# Design review: a minibinder for dihydrofolate reductase

The target is bacterial dihydrofolate reductase.

Target sequence: MQIVLIAAVSENNVIAKDGEMPWNLPSDLKYFKNQTWGLPVLMGRKTLDSFGHGKPLPGRLNIVISHNPDYKPDGVVVVPTFNDAQFIAKEKDYNVIMVIGGGQIYAQTIDKADKLLVTRVHKTIENGDTFFPEIDPKKWKLTSNEDFPADDKNSDPYSFQVWEKK

Starting binder sequence: MLILSLHYILNGEEEDLELDIDDPEDFDDEEINILRRAVRDDPDVPPELRELVEKLERSMDEERRRRMRRVLGQDLRFEVKGISVSVSN

The two are predicted to dock like this:
């Protein structure tokens, strides 16, 4: 099972402020959709509530990690652990699982990951409340970096980065 | 520019999709999946749309096409209510 983290991350490792992304990047949302389409996506409950508005993301197998036995939203597979999520994905004949957040889910999975798809947002966010884990350059190699300017649709300059485990 | 307007029902929810078909490289995978369903399920689809969808699929690598086919094979209730192509400036 290949484990891939995908996130948009500020220069100072912020992924959210006040429960929202502190940028507007439609091109990144398109990239995210295209990278995850037809694959299992793994998230915490708060990410489904905010990014998915409480509904499963279309065209993807939605898996939420939760220990709450009463949490059973329609169209979502709820499991208590990351190992259970991998088992479900394997049983459904997938060979990759996409970790889409939030901060606690990224923190518990990054050491097991094979690849990071990081959209580096070239903006420093003051008073961010949710962070992506530090990417240790002794463990991770930047293998691709593609830079884009801000434009009339995208609020900030950004880069699509691929990091692979050394 | 040529604008495709597609009015459809997906799992009981009514939706609208407008696409600039002169710029098909800007479509995301969800939009392409909806177009594939329209081409599959509506016998009156304009030939231009069928050709466009075939072109988009040929431009995909095999992994992306496999993922697209997996989603297309899902048992979703889909119905085209209206489809048109218009010129806009």
């Amino acid at each position: 099972m290949q484990i891939v983290l995908i996130a948009a991350v500020s220069e100072n490792n912020v992924i959210a402020k006040d429960g929202e992304m502190p940028w507007n990047l439609p091109s990144d949302l398109k990239y995210f959709k295209n990278q995850t389409w037809g694959l299992p996506v793994l998230m915490g409950r708060k990410t489904l509530d905010s990014f998915g508005h409480g509904k499963p993301l279309p065209g993807r197998l939605n898996i939420v990690i939760s220990h709450n036995p009463d949490y059973k939203p329609d169209g979502v597979v709820v499991v208590p652990t990351f190992n259970d999520a991998q088992f479900i994905a394997k049983e459904k004949d997938y060979n990759v699982i996409m970790v889409i957040g939030g901060g606690q889910i990224y923190a518990q999975t990054i050491d097991k990951a094979d690849k990071l798809l990081v959209t580096r947002v070239h903006k420093t966010i003051e008073n961010g409340d949710t962070f992506f884990p530090e990417i240790d350059p002794k463990k991770w190699k930047l293998t691709s970096n593609e830079d884009f300017p801000a434009d009339d649709k995208n609020s900030d300059p950004y880069s699509f980065q691929v990091w692979e485990k050394k | 520019m040529l604008i495709l307007s597609l009015h459809y029902i997906l799992n009981g929810e009514e939706e609208d999709l407008e696409l600039d078909i002169d710029d098909p490289e800007d479509f995301d995978d969800e939009e392409i999946n909806i177009l594939r369903r329209a081409v599959r399920d509506d016998p009156d689809v304009p030939p231009e749309l069928r050709e466009l969808v075939e072109k988009l699929e040929r431009s995909m690598d095999e992994e992306r096409r496999r993922r697209m086919r997996r989603v297309l094979g899902q048992d979703l209730r889909f119905e085209v209510k209206g489809i048109s192509v218009s010129v806009s400036n």

All structures and binding effects described here are computed, and none has been measured.

## Around the target's Asn34 and Trp37

Trial 1 makes Asp29Asn and Arg67Ile in the binder. Asp29, in helix 1, lies against the target's Asn34 and Trp37, with a backbone hydrogen bond to Asn34. Arg67, in helix 3, hydrogen-bonds to the backbone of both and contacts target residues Trp37, Gly38 and Leu39. The pair is likely a major setback and is dropped. No reliable binding pose emerges, perhaps because isoleucine cannot donate arginine's side-chain hydrogen bonds.

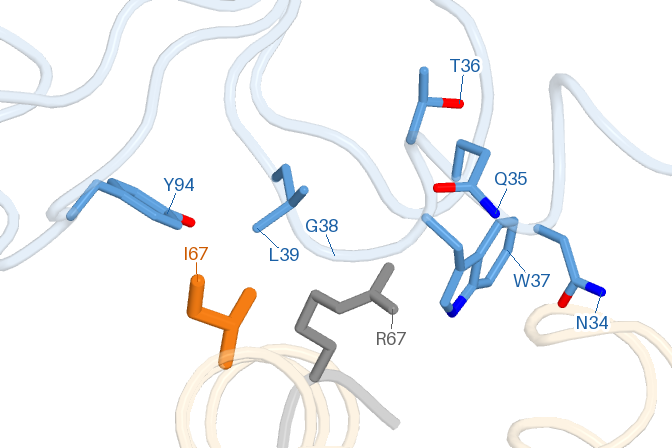
Arg67Ile beside target residues Asn34 to Leu39 and Tyr94, with the old side chain gray, the new one orange and the target blue. Only one of the repeated predictions is pictured each time, with dashes for its possible hydrogen bonds; the text goes by what most predictions agree on, which may be fewer bonds.

Trial 2 combines Glu30Gln, Arg70Gln and Val71Ile. Glu30 forms a salt bridge with the target's Lys33 and touches its Trp37. Arg70 bonds to the backbone of target Asp93 and rests on Tyr94, while Val71 sits against target Trp37 and Gly59. The complex seems far more loosely bound, so the starting design stays. The binder's placement becomes uncertain; lost charges or crowding by isoleucine could be responsible.

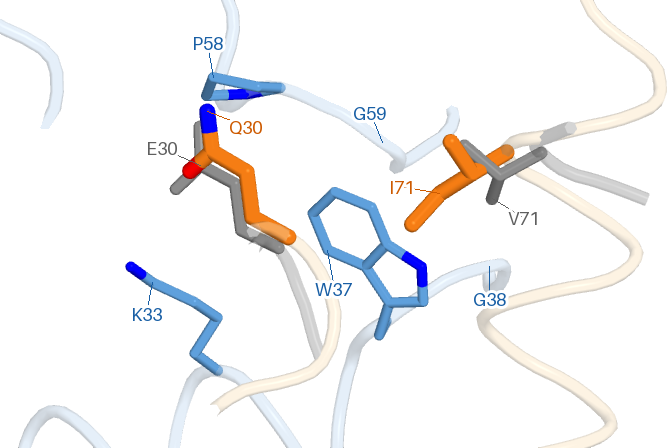
Glu30Gln and Val71Ile, overlaid on the earlier pose, near target Lys33, Trp37 and Gly59.

Trial 3 tries Asp29Ala and Arg67Leu, again replacing two residues that engage the target's Asn34 and Trp37. The interface is likely far worse than that of the best design so far, and neither mutation is kept. Again there is no dependable pose. Leucine also cannot bond to backbone carbonyls through its side chain, though the change at position 29 may contribute.

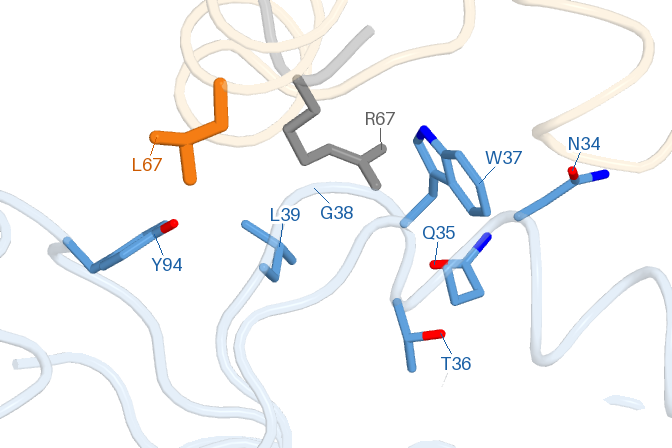
Arg67Leu beside target residues Asn34 to Leu39 and Tyr94.

Trial 4 makes Asp29Phe, Asp75Gly and Arg77Gly. Asp29 contacts the target's Asn34 and Trp37, while the two loop residues have no lasting target contact. The set is likely a large improvement and becomes the best design so far. Phe29 keeps aspartate's contacts, and Gly77 grazes target Pro58 and Gly59. The binder's Asn33 gains a hydrogen bond to target Trp37, Arg67 gains one to the target's Gln35 backbone, and Leu76 reaches target Gly38. Arg67 and Met68 lose their packing against that tryptophan. An aromatic ring may suit Trp37 better than a carboxylate, and the glycines may help the loop settle, but the effects cannot be separated.

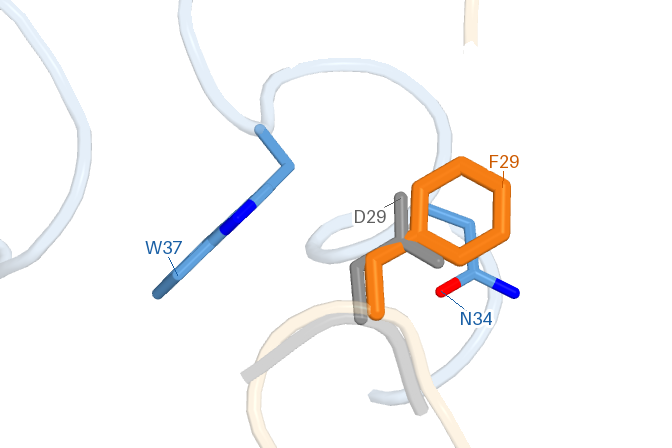
Asp29Phe beside target Asn34 and Trp37.

## From the target's Lys30 to its Gly59 loop

Trial 5 pairs Asp26Tyr with Val71Ser. Asp26 has a salt bridge and a backbone hydrogen bond with the target's Lys30, and Val71 lies against target Trp37 and Gly59. Binding is predicted to be much looser, and the pair is discarded. Tyr26 keeps only the backbone bond, while Ser71 retains valine's contacts and adds a hydrogen bond to the tryptophan. Despite small gains elsewhere, the binder's Asn33 loses its bond to Trp37, and its Leu76 loses contact with target Gly38 and a backbone bond to Gly59. The new polar contact may be poor compensation for the lost charge and nonpolar bulk.

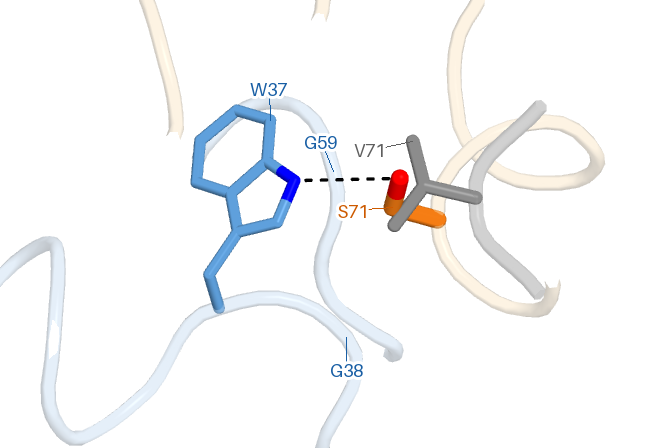
Val71Ser beside target Trp37, Gly38 and Gly59.

Trial 6 introduces Phe27Asn, Phe29Tyr and Leu76Met. Phe27 only brushes the target's Lys30, and Phe29 contacts its Asn34 and Trp37. Leu76 rests on target Gly38, Gly59 and Arg60, pairing backbone to backbone with the last two. The interface is likely worse than that of the best design so far, which stands. Asn27 gains a backbone bond to target Asn34, and Tyr29 keeps phenylalanine's contacts. Met76 reaches target Leu61 but loses the Arg60 bond, and a salt bridge from binder Glu13 to target Lys55 disappears. These losses may outweigh the gains.

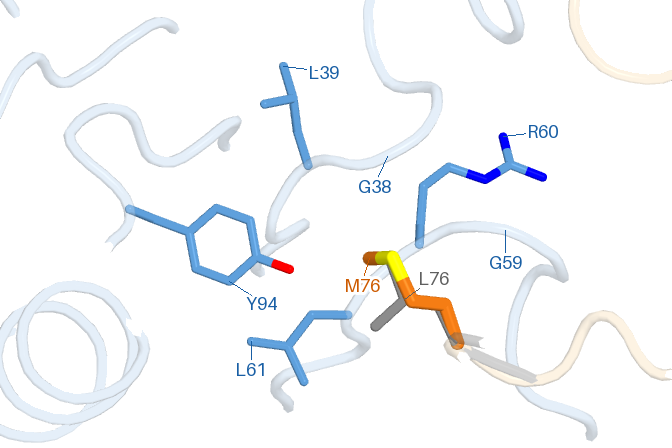
Leu76Met beside target Gly38, Gly59, Arg60 and Leu61.

Trial 7 makes Arg67Lys and Phe78Met. Arg67 bonds to the backbone of target Asn34, Gln35 and Trp37 and touches Leu39, while Phe78 leans on the same tryptophan. This is likely a severe setback and is not kept. No convincing pose is found. Lysine preserves the charge but lacks arginine's broad array of hydrogen-bond donors, which may matter here, as may the missing aromatic ring.

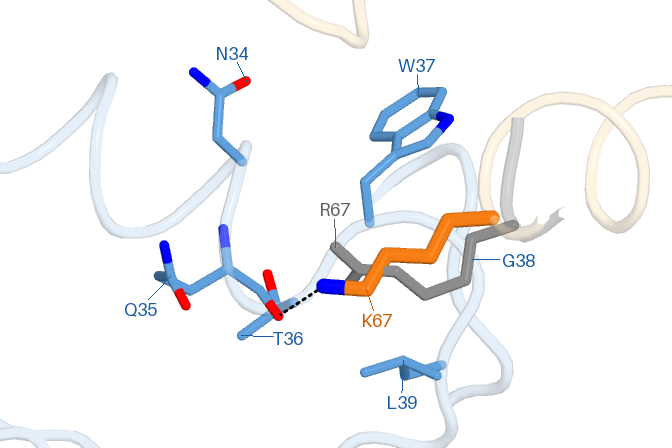
Arg67Lys beside target residues Asn34 to Leu39.

Trial 8 combines Glu30Thr, Arg70His and Leu76Gln. Glu30 pairs with the target's Lys33 and touches its Trp37, Arg70 rests on target Tyr94, and Leu76 holds target Gly38, Gly59 and Arg60. The complex seems far more loosely bound, and the mutations are dropped. The pose is too uncertain to assign contacts. Removing a salt bridge, shortening a long side chain and making a leucine polar could each contribute.

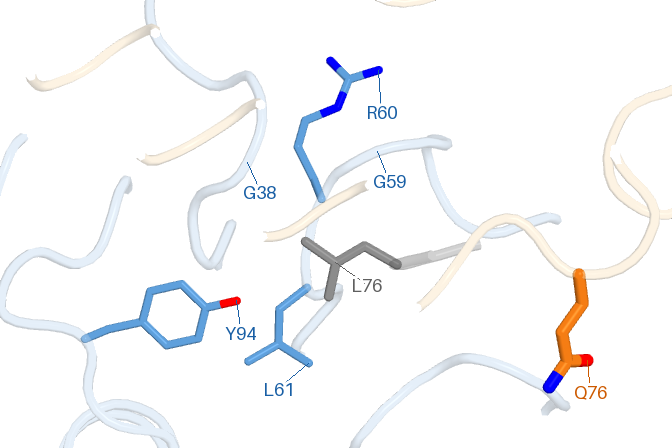
Leu76Gln, overlaid on the earlier pose, near target Gly38, Gly59, Arg60 and Leu61.

## The rim and the residues around Trp37

Trial 9 makes Arg36Met and Gln74Glu. Arg36 has no persistent target contact, and Gln74 just skims the target's Tyr94. The interface is likely better than that of the best design so far, so both mutations carry forward. Met36 stays clear of the target, and Glu74 still only skims the tyrosine. The binder's Asp28 gains packing against target Lys30 and Lys33, while its Asp26 loses the Lys30 salt bridge. A more negative binder might suit these lysines, but the contacts do not clearly explain the gain.

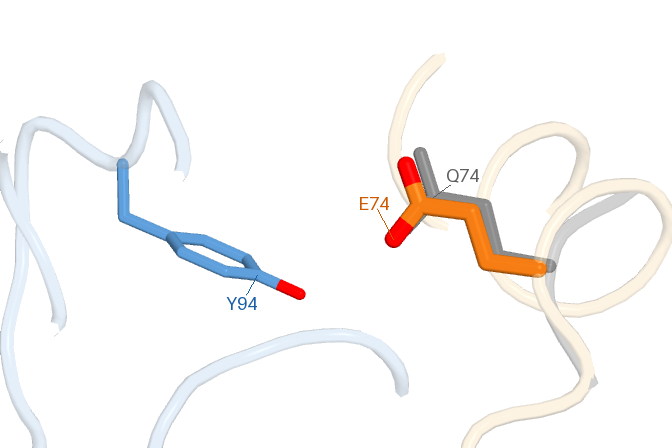
Gln74Glu beside target Tyr94.

Trial 10 tries Glu25Met, Leu76Asp and Phe78Leu. Glu25 grazes the target's Lys30, Leu76 covers target Gly38 and Gly59 to Leu61 with two backbone bonds, and Phe78 contacts target Trp37. The set is likely a large step backward and is discarded. Met25 still grazes the lysine, but Asp76 and Leu78 lose steady contact with the target, although the binder's Met68 regains Trp37. A charged aspartate probably fits poorly where leucine lay, and the smaller residue at 78 may add to the loss.

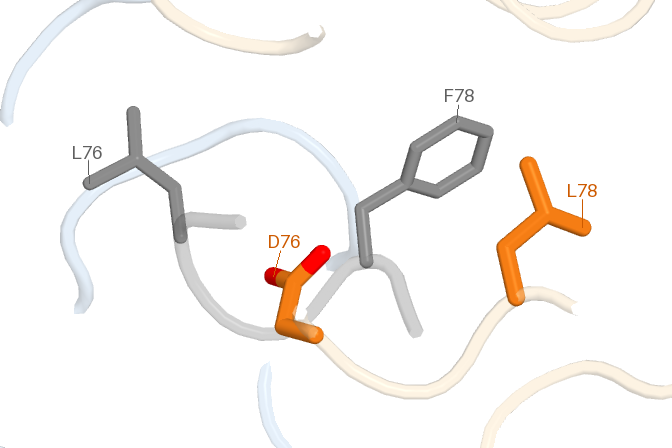
Leu76Asp and Phe78Leu, with the old binder overlaid on the new pose and no target residue close enough to draw.

Trial 11 makes Asp28Asn, Phe29Val and Met68Phe. Asp28 lies against the target's Lys30 and Lys33, forming a salt bridge with the latter. Phe29 contacts target Asn34 and Trp37, and Met68 scarcely reaches that tryptophan. The complex seems much more loosely bound, so the best design so far is unchanged. The pose shifts, Asn28 disengages, and binder Asp26 loses its bond to Lys30. Val29 touches target Lys33, Asn34 and Trp37 but lacks the backbone bond, while Phe68 meets Trp37. Losing the charge at 28 or the ring at 29 could explain the result.

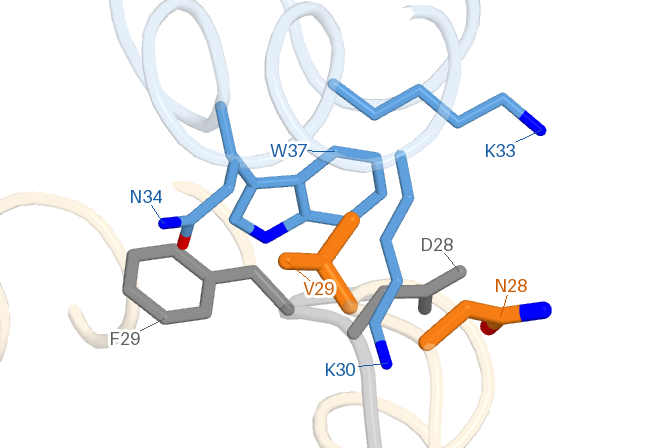
Phe29Val and Asp28Asn beside target Lys30, Lys33, Asn34 and Trp37.

Trial 12 combines Asn33Gln, Met68Phe and Arg69Glu. Asn33 touches and hydrogen-bonds to the target's Trp37, Met68 makes only slight contact with it, and Arg69 has no stable target contact. The predicted interface improves on that of the best design so far, and all three are kept. Gln33 preserves asparagine's contacts, Phe68 settles against the tryptophan, and Glu69 remains free, though binder Leu76 loses its backbone bond to target Arg60. Added aromatic packing is a plausible cause, but Phe68 is never tested alone and does not rescue trial 11.

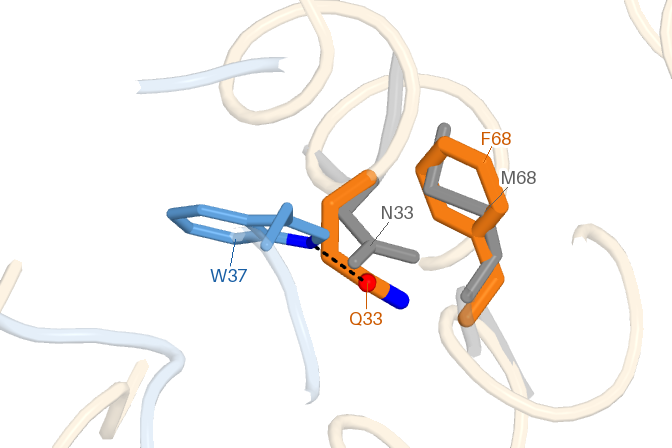
Asn33Gln and Met68Phe beside target Trp37.

## Binder positions outside the contact surface

Trial 13 makes Val39Ile, Asp44Glu and Glu63Asp, at positions with no sustained target contact. The set is likely a major setback and is dropped. The new residues also stay off the target, yet the binder's Leu76 loses contact with target Gly38 and Arg60 and its backbone bond to Gly59. An indirect change in the binder's shape is possible, but the contacts do not show how these conservative mutations would cause it.

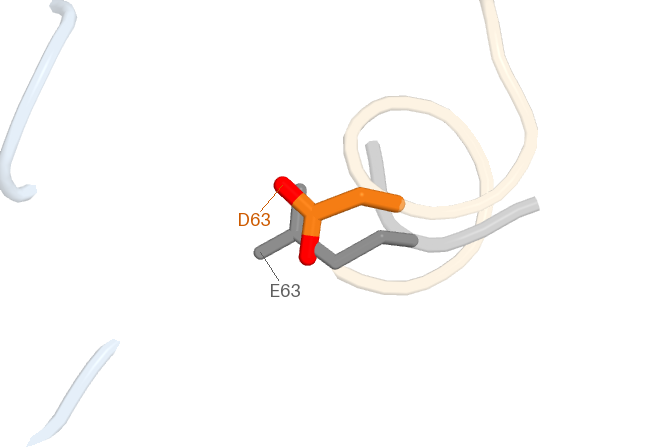
Glu63Asp, with no target residue close enough to draw.

Trial 14 pairs Glu31Val with Leu72Ala, in helices 1 and 3, where neither original residue holds the target. The complex seems about as tightly bound as before, and the pair is not adopted. Neither replacement engages the target. Binder residues Leu10, Glu13 and Glu25 gain contacts with target Pro58, Lys55 and Lys30, respectively, while Asp28 loses its packing on Lys30. These peripheral shifts apparently matter little overall.

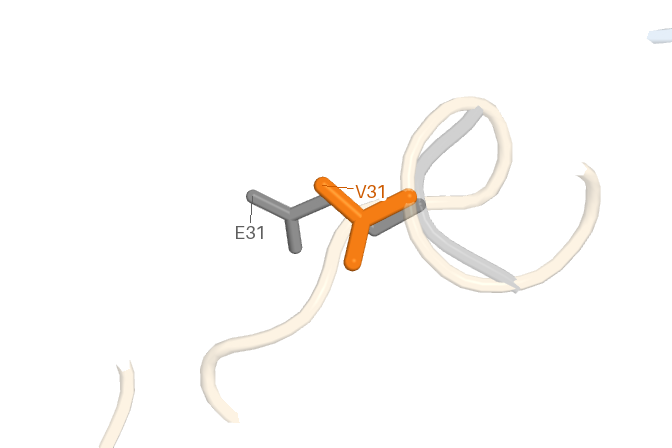
Glu31Val, with no target residue close enough to draw.

Trial 15 makes Asp23Lys and Arg64Gln, again at positions without steady target contact. The interface is likely on a par with that of the best design so far, which is retained. Both new side chains stay off the target, which may explain the tolerance. Binder residues Glu25, Arg67 and Leu76 add contacts with target Lys30, Trp37 and Arg60, respectively, without a clear benefit.

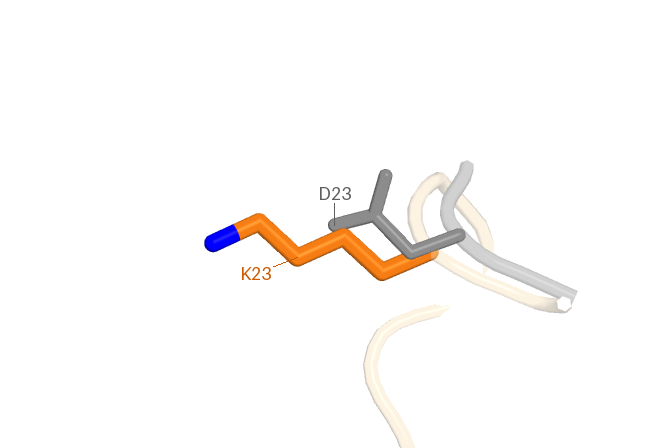
Asp23Lys, with no target residue close enough to draw.

## The complex and the target's preferences

The best design overall comes from trial 12 and carries Asp29Phe, Asn33Gln, Arg36Met, Met68Phe, Arg69Glu, Gln74Glu, Asp75Gly and Arg77Gly. It is predicted to bind far better than the starting design, with a confidently modelled interface.

Final binder sequence: MLILSLHYILNGEEEDLELDIDDPEDFDFEEIQILMRAVRDDPDVPPELRELVEKLERSMDEERRRRFERVLGEGLGFEVKGISVSVSN

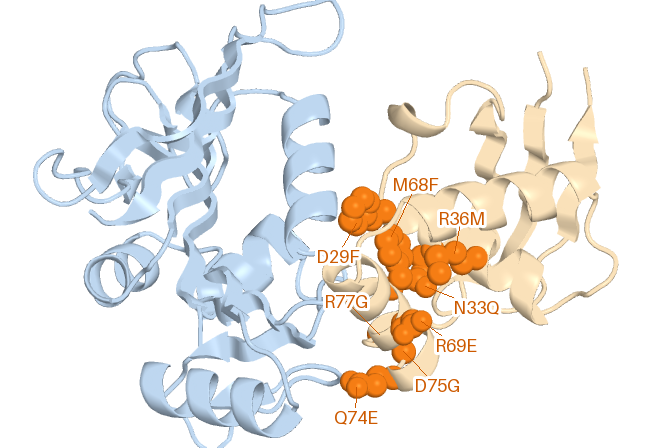
The final complex, with the target pale blue, the binder pale orange and the side chains that differ from the start as orange spheres.

The predictions favor a binder that surrounds the target's Trp37, using aromatic rings at 29, 68 and 78, valine at 71 and a hydrogen-bonding amide at 33. They favor arginine at 67 for the backbone of target Asn34, Gln35 and Trp37, and at 70 for target Tyr94 and the backbone of Lys92 and Asp93. Acidic residues at 26, 28 and 30 suit the target's Lys30 and Lys33. Leucine at 76, flanked by glycines, suits the target's Gly38 and its stretch from Gly59 to Leu61.

The predictions argue against replacing either arginine, neutralizing those acids, shrinking the rings at 29 or 78, or putting polar residues at 71 or 76. Every trial changes several residues, so these preferences are inferences from combinations. Even conservative mutations away from the target deserve caution, since they can coincide with a much weaker predicted interface.